# Reading the interface between a minibinder and a CYTH domain-containing protein

The starting design is a 63-residue, three-helix minibinder that lies across a helix and several strands of its target, a CYTH domain-containing protein from the OSLEUM clade.

Target sequence: MPLLEIEQKFSFTLANLALLTRNLGSPPFKTLADFRTQAFRDTYYDSHNQLSNAGLWLRKRHLLSDSSHPSTTSSASRAPQWEAKQSAPGSSFLRSTFSETKDRRAILALVRAHFPADPRRGLHNDFGLDAIADFETYRYAFLADGKFTVVLDKTSFGHQVGEVEVLAEDAEGAHAEIDTFCEMYRWFIDREGVKGKLTAYFERYGFPKDGA

Starting design: MSPAVRQMRRNKRQVERTYRRGEITRREFRQYINRIDMLIEFYREYDGPDGFFGRLRAARRAQ

Computed backbone of the complex, before any changes:
């Protein structure tokens, strides 16, 4: 069975981060490991909302720095990574289940399926699509309790948000595990009134327009 | 210096004092300092004029 990415967005505070560093929350995390930072630039691509209206999110990521692999900070020599995420029914910007594709030819096939008989779609020039969002992110990340990937993001346009992620074959079971995790660590995880990075971007700069 | 960086620097000094008093191991000290240093960098890179986003904003204004 394919692995799915299960995500839950949350907000965080300076006070909660101070407790995190020595694991002094109530309750403390069972384990904390793999602390790292990354910086990256994401550009999202679409044409007249055709992909996003179908729940398909296409992005190009340039890694700018990575504390785990300092040699990769010479990012001028690294090719960007493409990724297409297909949301499952019932997903939202705050709570999501995604299937992911990183192979450029597979991504092209997905793009062409949404633009039939359109010669503009190819492997070059960003699949013939338009950039709809473009911003940098600084990420502070760690592994909690041996399985939950926690990331804390700050963006170049002034937004911050956290995410808890797991990979799973069973989306419903994984959502239940994330819910239990988030409830246990409410001193750190606040799920109320949270916006994802892309939603916050569009609210600041305007939403892409449907077909013209 | 931002209030967040100031607070994290205070936390760092507290951990350093705890280590000098022998109240935590060298391994614990390194873990706590690493986490705190990454948070200092996280806030400095975002909030500071000399950080990544500050440099990006300055470069955009110069163009």
């Amino acid at each position: 069975m394919p692995l799915l990415e299960i995500e839950q967005k949350f907000s965080f505070t300076l006070a909660n981060l101070a407790l995190l560093t020595r694991n002094l929350g109530s309750p403390p995390f069972k384990t904390l490991a793999d602390f790292r930072t990354q910086a990256f630039r994401d550009t999202y691509y679409d044409s007249h909302n055709q992909l996003s209206n179908a729940g398909l999110w296409l992005r190009k990521r340039h890694l700018l720095s990575d504390s785990s692999h300092p040699s990769t900070t010479s990012s001028a020599s690294r090719a960007p990574q493409w990724e297409a995420k297909q949301s499952a029914p019932g997903s939202s910007f705050l709570r999501s289940t995604f299937s992911e594709t990183k192979d450029r030819r597979a991504i092209l096939a997905l793009v062409r399926a949404h633009f039939p008989a359109d010669p503009r779609r190819g492997l070059h020039n960003d699949f013939g699509l338009d950039a709809i969002a473009d911003f940098e992110t600084y990420r502070y990340a760690f592994l909690a309790d041996g399985k939950f990937t926690v990331v804390l993001d700050k963006t170049s346009f002034g937004h911050q948000v956290g995410e808890v992620e797991v990979l799973a074959e069973d989306a419903e079971g994984a959502h239940a595990e994330i819910d239990t995790f988030c409830e246990m660590y409410r001193w750190f995880i606040d799920r109320e009134g949270v916006k994802g990075k892309l939603t916050a971007y569009f609210e600041r700069y305007g939403f892409p327009k449907d077909g013209a | 210096m931002s209030p967040a960086v100031r607070q994290m620097r205070r936390n760092k000094r507290q951990v350093e004092r705890t280590y000098r008093r022998g109240e935590i191991t060298r391994r614990e000290f390194r873990q706590y300092i690493n986490r705190i240093d990454m948070l200092i960098e996280f806030y400095r890179e975002y909030d500071g004029p000399d950080g990544f986003f500050g440099r990006l904003r300055a470069a955009r204004r110069a163009q």

The binder's first helix rests on the target helix bearing Leu14, Ala18 and Arg22. Its second runs from that helix onto the strands around target Tyr138 and Tyr140, and its third reaches target Glu136. All structures and effects of sequence changes here are inferred from computation, not measured.

## 1. Ala4 to Ser, Phe42 to Ser

Binder Ala4, in the first helix, touches target Leu14, while Phe42, in the second, lies against target Tyr138, Tyr140 and Lys154. Following both substitutions, the binder is predicted to bind more weakly. No reliable pose emerges, but small, polar serine probably cannot replace the ring's packing.

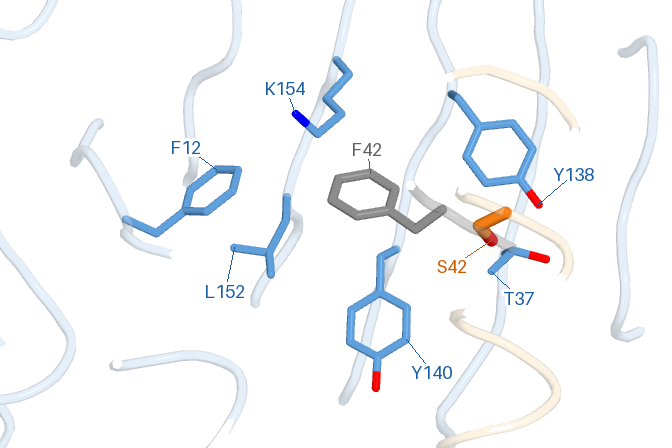
Phe42 to Ser, overlaid on the earlier pose, with the old side chain gray, the new one orange and target residues, including Tyr138 and Tyr140, blue. Dashes in these pictures mark polar contacts in a single prediction; the text follows the consensus of the predictions, so the two can differ.

## 2. Met38 to Glu, Tyr43 to Glu

In the binder's second helix, Met38 contacts target Phe35, Arg36 and Tyr140, and Tyr43 meets target Leu14, Leu17 and Lys154. Glutamate at both positions weakens predicted binding. The variant's placement is uncertain, though burying charges against largely nonpolar surfaces is a likely cost.

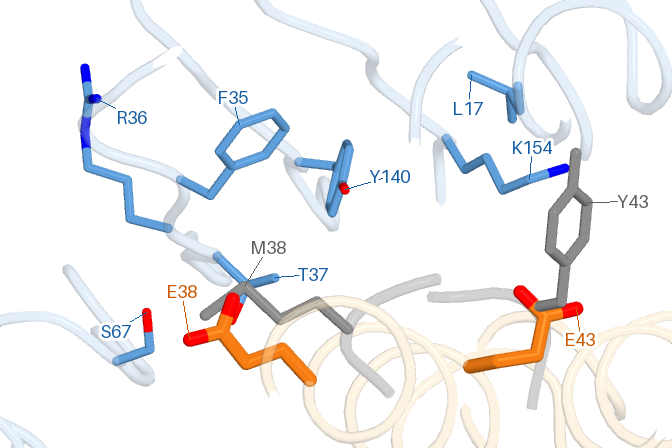
Met38 to Glu and Tyr43 to Glu, overlaid on the earlier pose near target Leu17, Phe35 and Tyr140.

## 3. Arg35 to Val, Phe42 to Tyr

Binder Arg35 touches target Thr21 and Phe35 and hydrogen-bonds to the Thr21 backbone, while its own backbone bonds to target Tyr140. Binder Phe42 sits against the two target tyrosines. Bearing these substitutions, the binder is expected to bind less strongly. Its contacts are unresolved, but valine cannot make arginine's side-chain hydrogen bond, and tyrosine's hydroxyl may fit poorly.

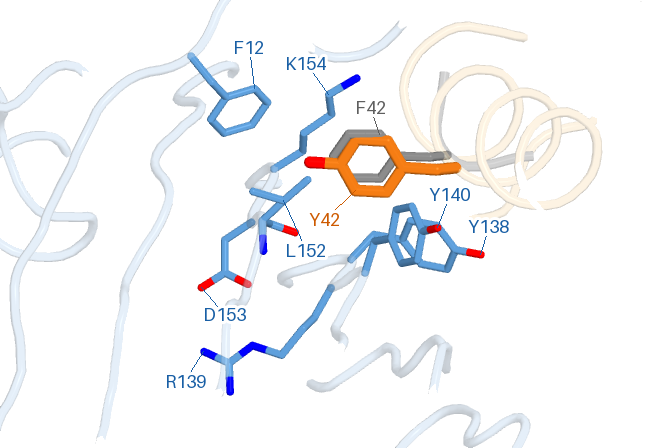
Phe42 to Tyr among target Phe12, Tyr138, Tyr140 and Leu152.

## 4. Arg35 to Glu, Phe42 to Leu

The same binder positions, facing target Thr21 and the tyrosine pair, now receive an acid and an aliphatic side chain. Following this change, computed binding is weaker. No dependable structure shows why; the reversed charge, the missing ring or both could be responsible.

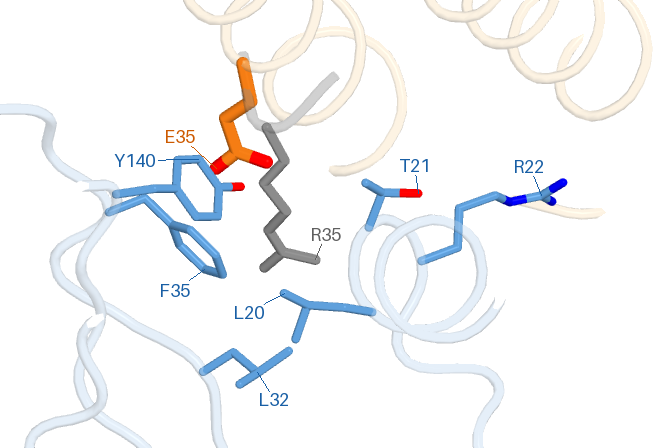
Arg35 to Glu, overlaid on the earlier pose near target Thr21 and Phe35.

## 5. Met38 to Ala, Phe42 to Leu

Binder Met38 and Phe42 lie one helical turn apart, and both touch target Tyr140. Shrinking them weakens modelled binding. The pose is uncertain, but the smaller side chains plausibly leave the target's strands poorly covered.

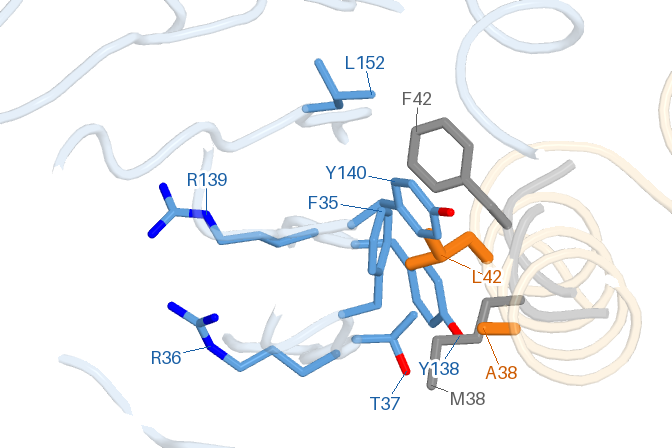
Met38 to Ala and Phe42 to Leu, overlaid on the earlier pose near target Phe35, Tyr138 and Tyr140.

## 6. Ile36 to Tyr, Leu39 to Tyr

Binder Ile36 touches target Thr21, and Leu39 fits among target Leu17, Thr21 and Tyr140. Bearing two new tyrosines, the binder is predicted to bind less strongly. It has no well-defined placement, perhaps because the rings crowd the junction of the target's helix and strands.

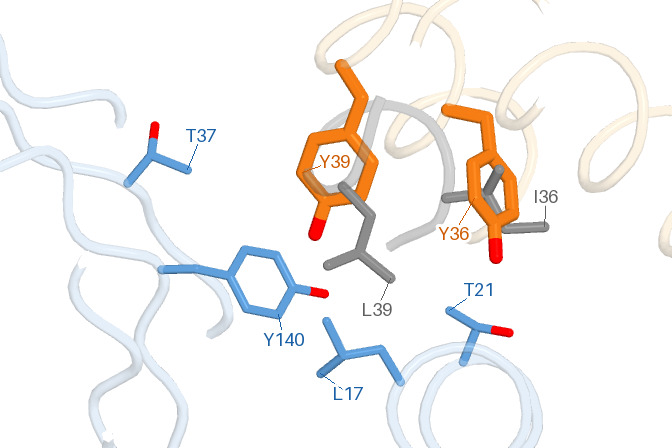
Ile36 to Tyr and Leu39 to Tyr, overlaid on the earlier pose near target Leu17, Thr21 and Tyr140.

## 7. Met38 to Leu, Phe42 to Val

Binder Met38 and Phe42 together cover target Phe35, Tyr138 and Tyr140. Following their replacement, the binder is expected to bind more weakly. No trustworthy contacts are available, but since both positions stay hydrophobic, shape or size probably matters.

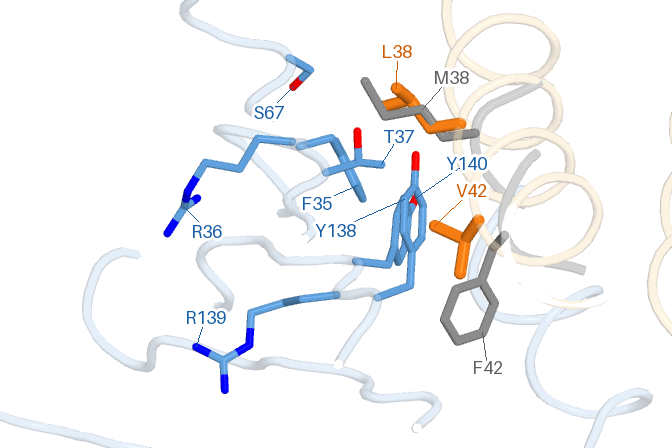
Met38 to Leu and Phe42 to Val beside target Phe35, Tyr138 and Tyr140.

## 8. Ala4 to Ser, Asn11 to Arg

In the binder's first helix, Ala4 rests on target Leu14 and Asn11 grazes target Ala18. These substitutions weaken predicted binding, so the start remains the working design. The new arginine might be repelled by target Arg22, although the pose is too uncertain to tell.

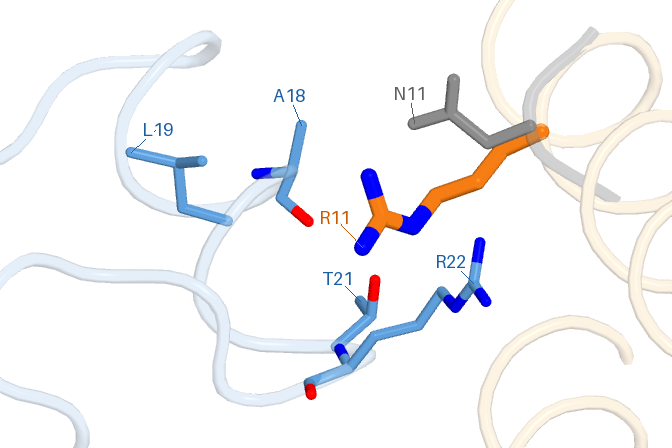
Asn11 to Arg, overlaid on the earlier pose near target Ala18 and Arg22.

## 9. Met38 to Leu

Binder Met38, against target Phe35, Arg36 and Tyr140, now changes alone. Bearing leucine, the binder is predicted to bind far more strongly and becomes the working design. Leu38 keeps those contacts and adds target Thr37. Its branched, less flexible side chain probably fits this patch more snugly. The result also points to Phe42 to Val as the liability in variant 7.

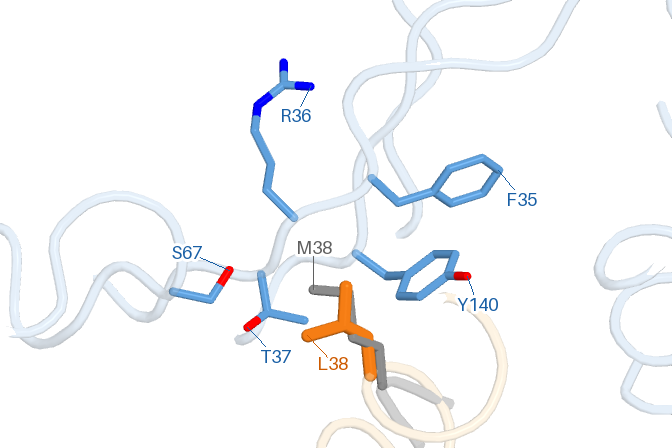
Met38 to Leu against target Phe35, Arg36, Thr37 and Tyr140.

## 10. Asn11 to Leu, Asn34 to His

Binder Asn11 and Asn34 only brush target Ala18 and Phe35, respectively. Following both substitutions, computed binding is stronger, and both enter the working design. Leu11 settles against target Ala18, while His34 hydrogen-bonds to the backbone of target Phe35. Either new contact could explain the gain.

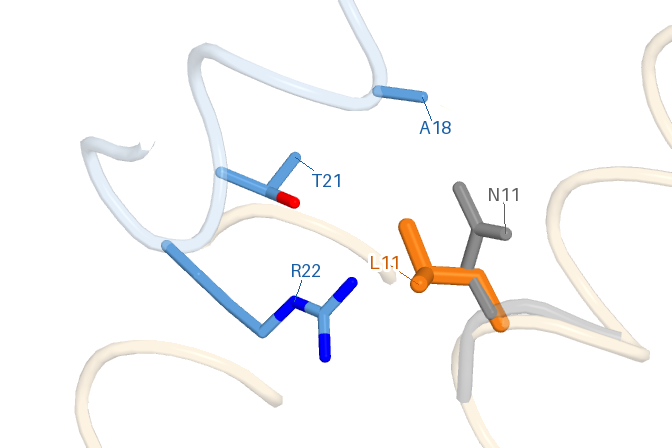
Asn11 to Leu near target Ala18, Thr21 and Arg22.

## 11. Leu39 to Trp

In the working design, Leu39 touches target Leu17 and Tyr140. Tryptophan here greatly weakens predicted binding. The ring additionally reaches target Leu20 and Leu152, and binder Tyr32 gains target Thr21. However, binder Met8 loses target Ala18, Val15 loses target Arg22, and His34 loses its hydrogen bond. The extra bulk seems to improve local packing at its neighbors' expense.

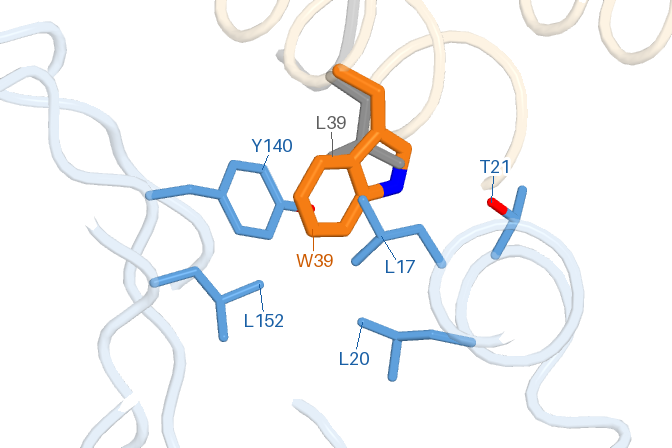
Leu39 to Trp among target Leu17, Leu20, Tyr140 and Leu152.

## 12. Leu11 to Phe, Phe42 to Asp

Binder Leu11 contacts target Ala18, and Phe42 now occupies a pocket of target Phe12, Tyr138, Arg139, Tyr140, Leu152 and Lys154. Bearing these substitutions, the binder is expected to bind far less strongly. It cannot be placed reliably. A buried carboxylate is a likely cause, though the larger residue at binder position 11 may contribute.

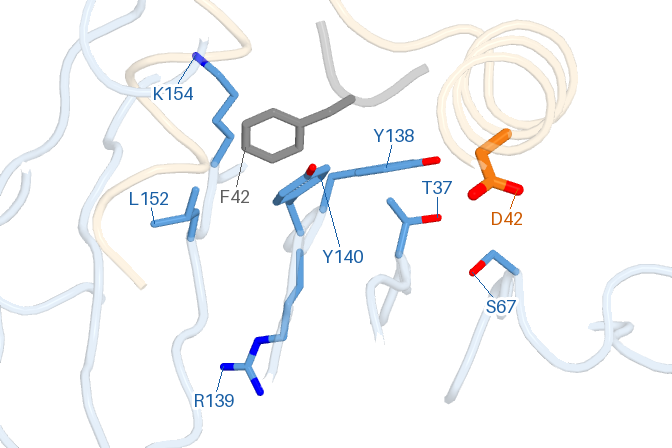
Phe42 to Asp, overlaid on the earlier pose near target Tyr138, Tyr140 and Leu152.

## 13. Ile36 to Arg, Leu38 to Ile

Binder Ile36 meets target Thr21, while Leu38 covers target Phe35, Arg36, Thr37 and Tyr140. Following these substitutions, modelled binding is much weaker. The geometry is unresolved. Arginine may bring unwelcome charge near target Arg22, or isoleucine's branching closer to the backbone may spoil the fit.

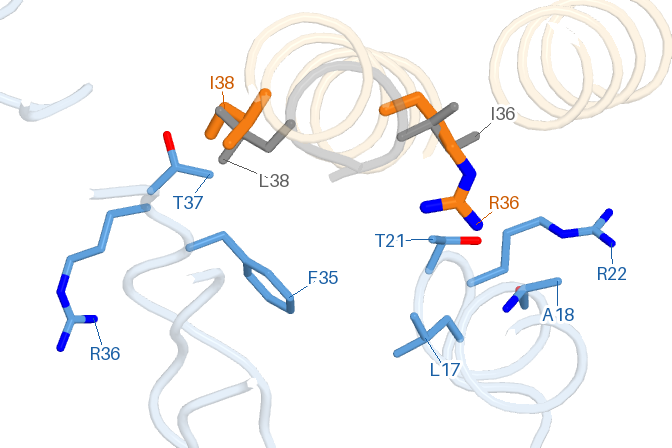
Ile36 to Arg and Leu38 to Ile, overlaid on the earlier pose near target Thr21, Arg22 and Phe35.

## 14. Phe42 to Val, Tyr43 to Val

Binder Phe42 fills its pocket, and Tyr43 spans target Leu14, Leu17 and Lys154. Two valines sharply weaken computed binding. Val42 retains only target Tyr138 and Tyr140, and Val43 scarcely reaches target Leu14. Binder Arg35 and Tyr46 also lose contacts. Valine appears too short to stand in for these rings.

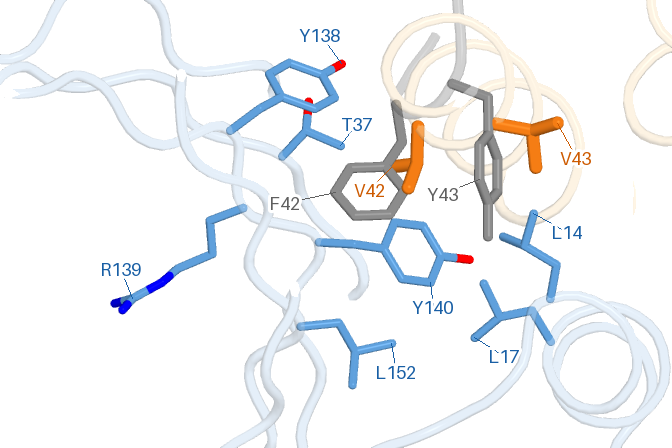
Phe42 to Val and Tyr43 to Val near target Leu14, Leu17, Tyr138 and Tyr140.

## 15. Glu45 to Ala, Tyr46 to Glu

Binder Glu45 touches target Tyr138. In the following loop, Tyr46 leans on target Lys154 and hydrogen-bonds to the backbones of target Thr155 and Gly158. Bearing both substitutions, the binder is predicted to bind far less strongly.

Ala45 still touches target Tyr138, and Glu46 forms a salt bridge with target Lys154. But the backbone bonds vanish, the pose shifts, and binder Met8, Val15 and His34 lose contacts. The new charge pair apparently cannot replace tyrosine's anchoring.

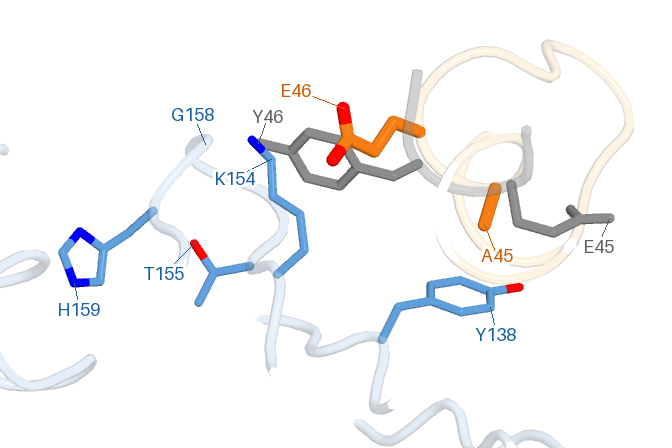
Glu45 to Ala and Tyr46 to Glu near target Tyr138, Lys154, Thr155 and Gly158.

## 16. Leu38 to Asp

Binder Leu38 lies over target Phe35, Arg36, Thr37 and Tyr140. Following its change to aspartate, predicted binding is weaker. Asp38 keeps only target Thr37 and Tyr140, and binder His34 and Arg35 lose hydrogen bonds. A short, charged side chain probably suits this aromatic patch poorly.

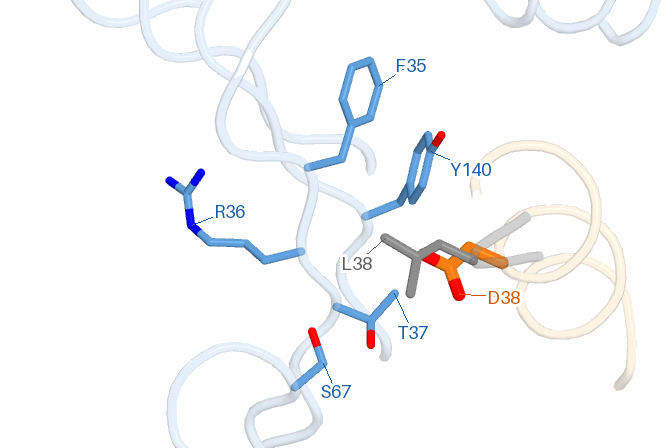
Leu38 to Asp beside target Phe35, Thr37 and Tyr140.

## 17. Phe53 to Trp, Arg60 to Lys

In the binder's third helix, Phe53 covers target Glu136 through Tyr138, Thr155 and Ser156, while Arg60 forms a salt bridge with target Glu136. These substitutions leave modelled binding about as it is and are not carried forward. Trp53 keeps all those neighbors except Thr155, and Lys60 preserves the bridge, so the conserved chemistry seems sufficient.

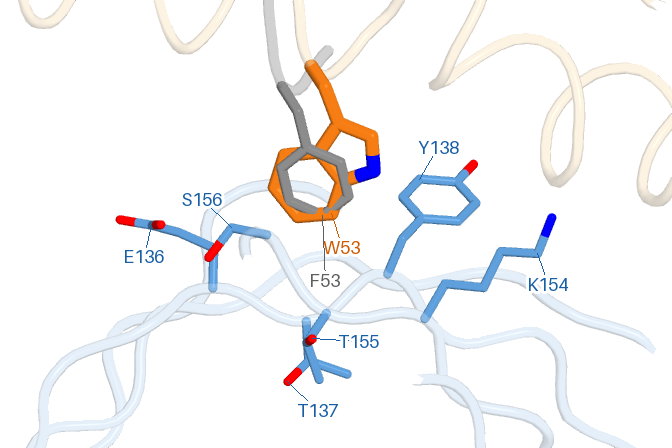
Phe53 to Trp near target Glu136, Tyr138 and Ser156.

## 18. Thr18 to Glu, Glu45 to Ala

Binder Thr18, in the first helix, has no lasting target contact, and Glu45 rests on target Tyr138. Bearing both substitutions, the binder is predicted to bind more strongly and becomes the working design.

Glu18 forms a salt bridge with target Arg22, while Ala45 only skims target Tyr138 and Lys154. Binder Phe42, Tyr46 and Phe53 gain packing, although Glu41 loses its hydrogen bonds to target Thr37 and Tyr138. The bridge, the repacking or both may help. Tolerance of Ala45 here suggests that Tyr46 to Glu is the main problem in variant 15.

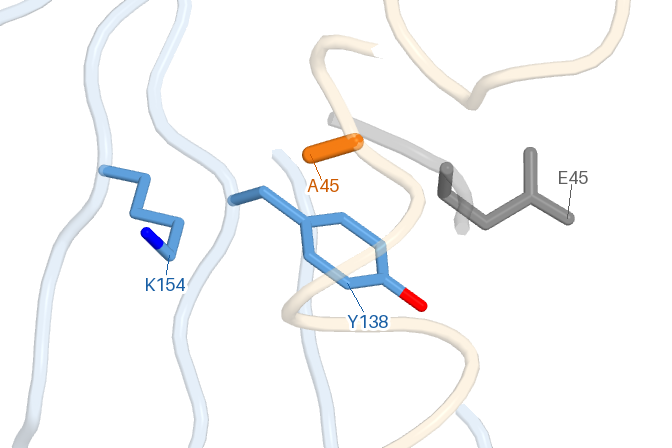
Glu45 to Ala beside target Tyr138 and Lys154.

## What this target wants from a binder

Variant 18 is the best overall, with predicted binding far stronger than the start's. It carries Asn11 to Leu, Thr18 to Glu, Asn34 to His, Met38 to Leu and Glu45 to Ala.

Final design: MSPAVRQMRRLKRQVEREYRRGEITRREFRQYIHRIDLLIEFYRAYDGPDGFFGRLRAARRAQ

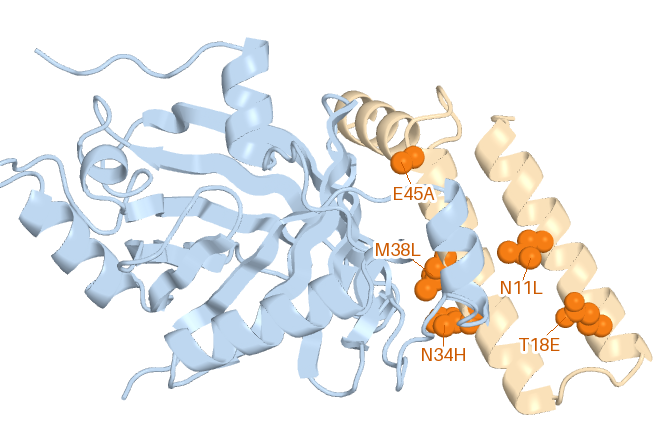
The final complex, with the target pale blue, the binder pale orange and side chains that differ from the start as orange spheres.

The predictions favor a closely fitted hydrophobic face on the binder's second helix: leucine at 38 over target Phe35 and Tyr140, leucine at 39 against target Leu17, and phenylalanine at 42 in the tyrosine-lined pocket. They also support keeping binder Arg35, Ile36, Tyr43 and Tyr46, although that evidence comes from paired substitutions.

Around this core, the favored binder has Leu11 on target Ala18, His34 bonding to the target backbone, Glu18 opposite target Arg22 and a small residue at 45, none tested alone. Its third helix accepts conservative changes that keep an aromatic at 53 and a positive charge at 60.

The predictions disfavor acidic or undersized residues in the core, tryptophan at binder position 39, and new local contacts that cost established ones elsewhere.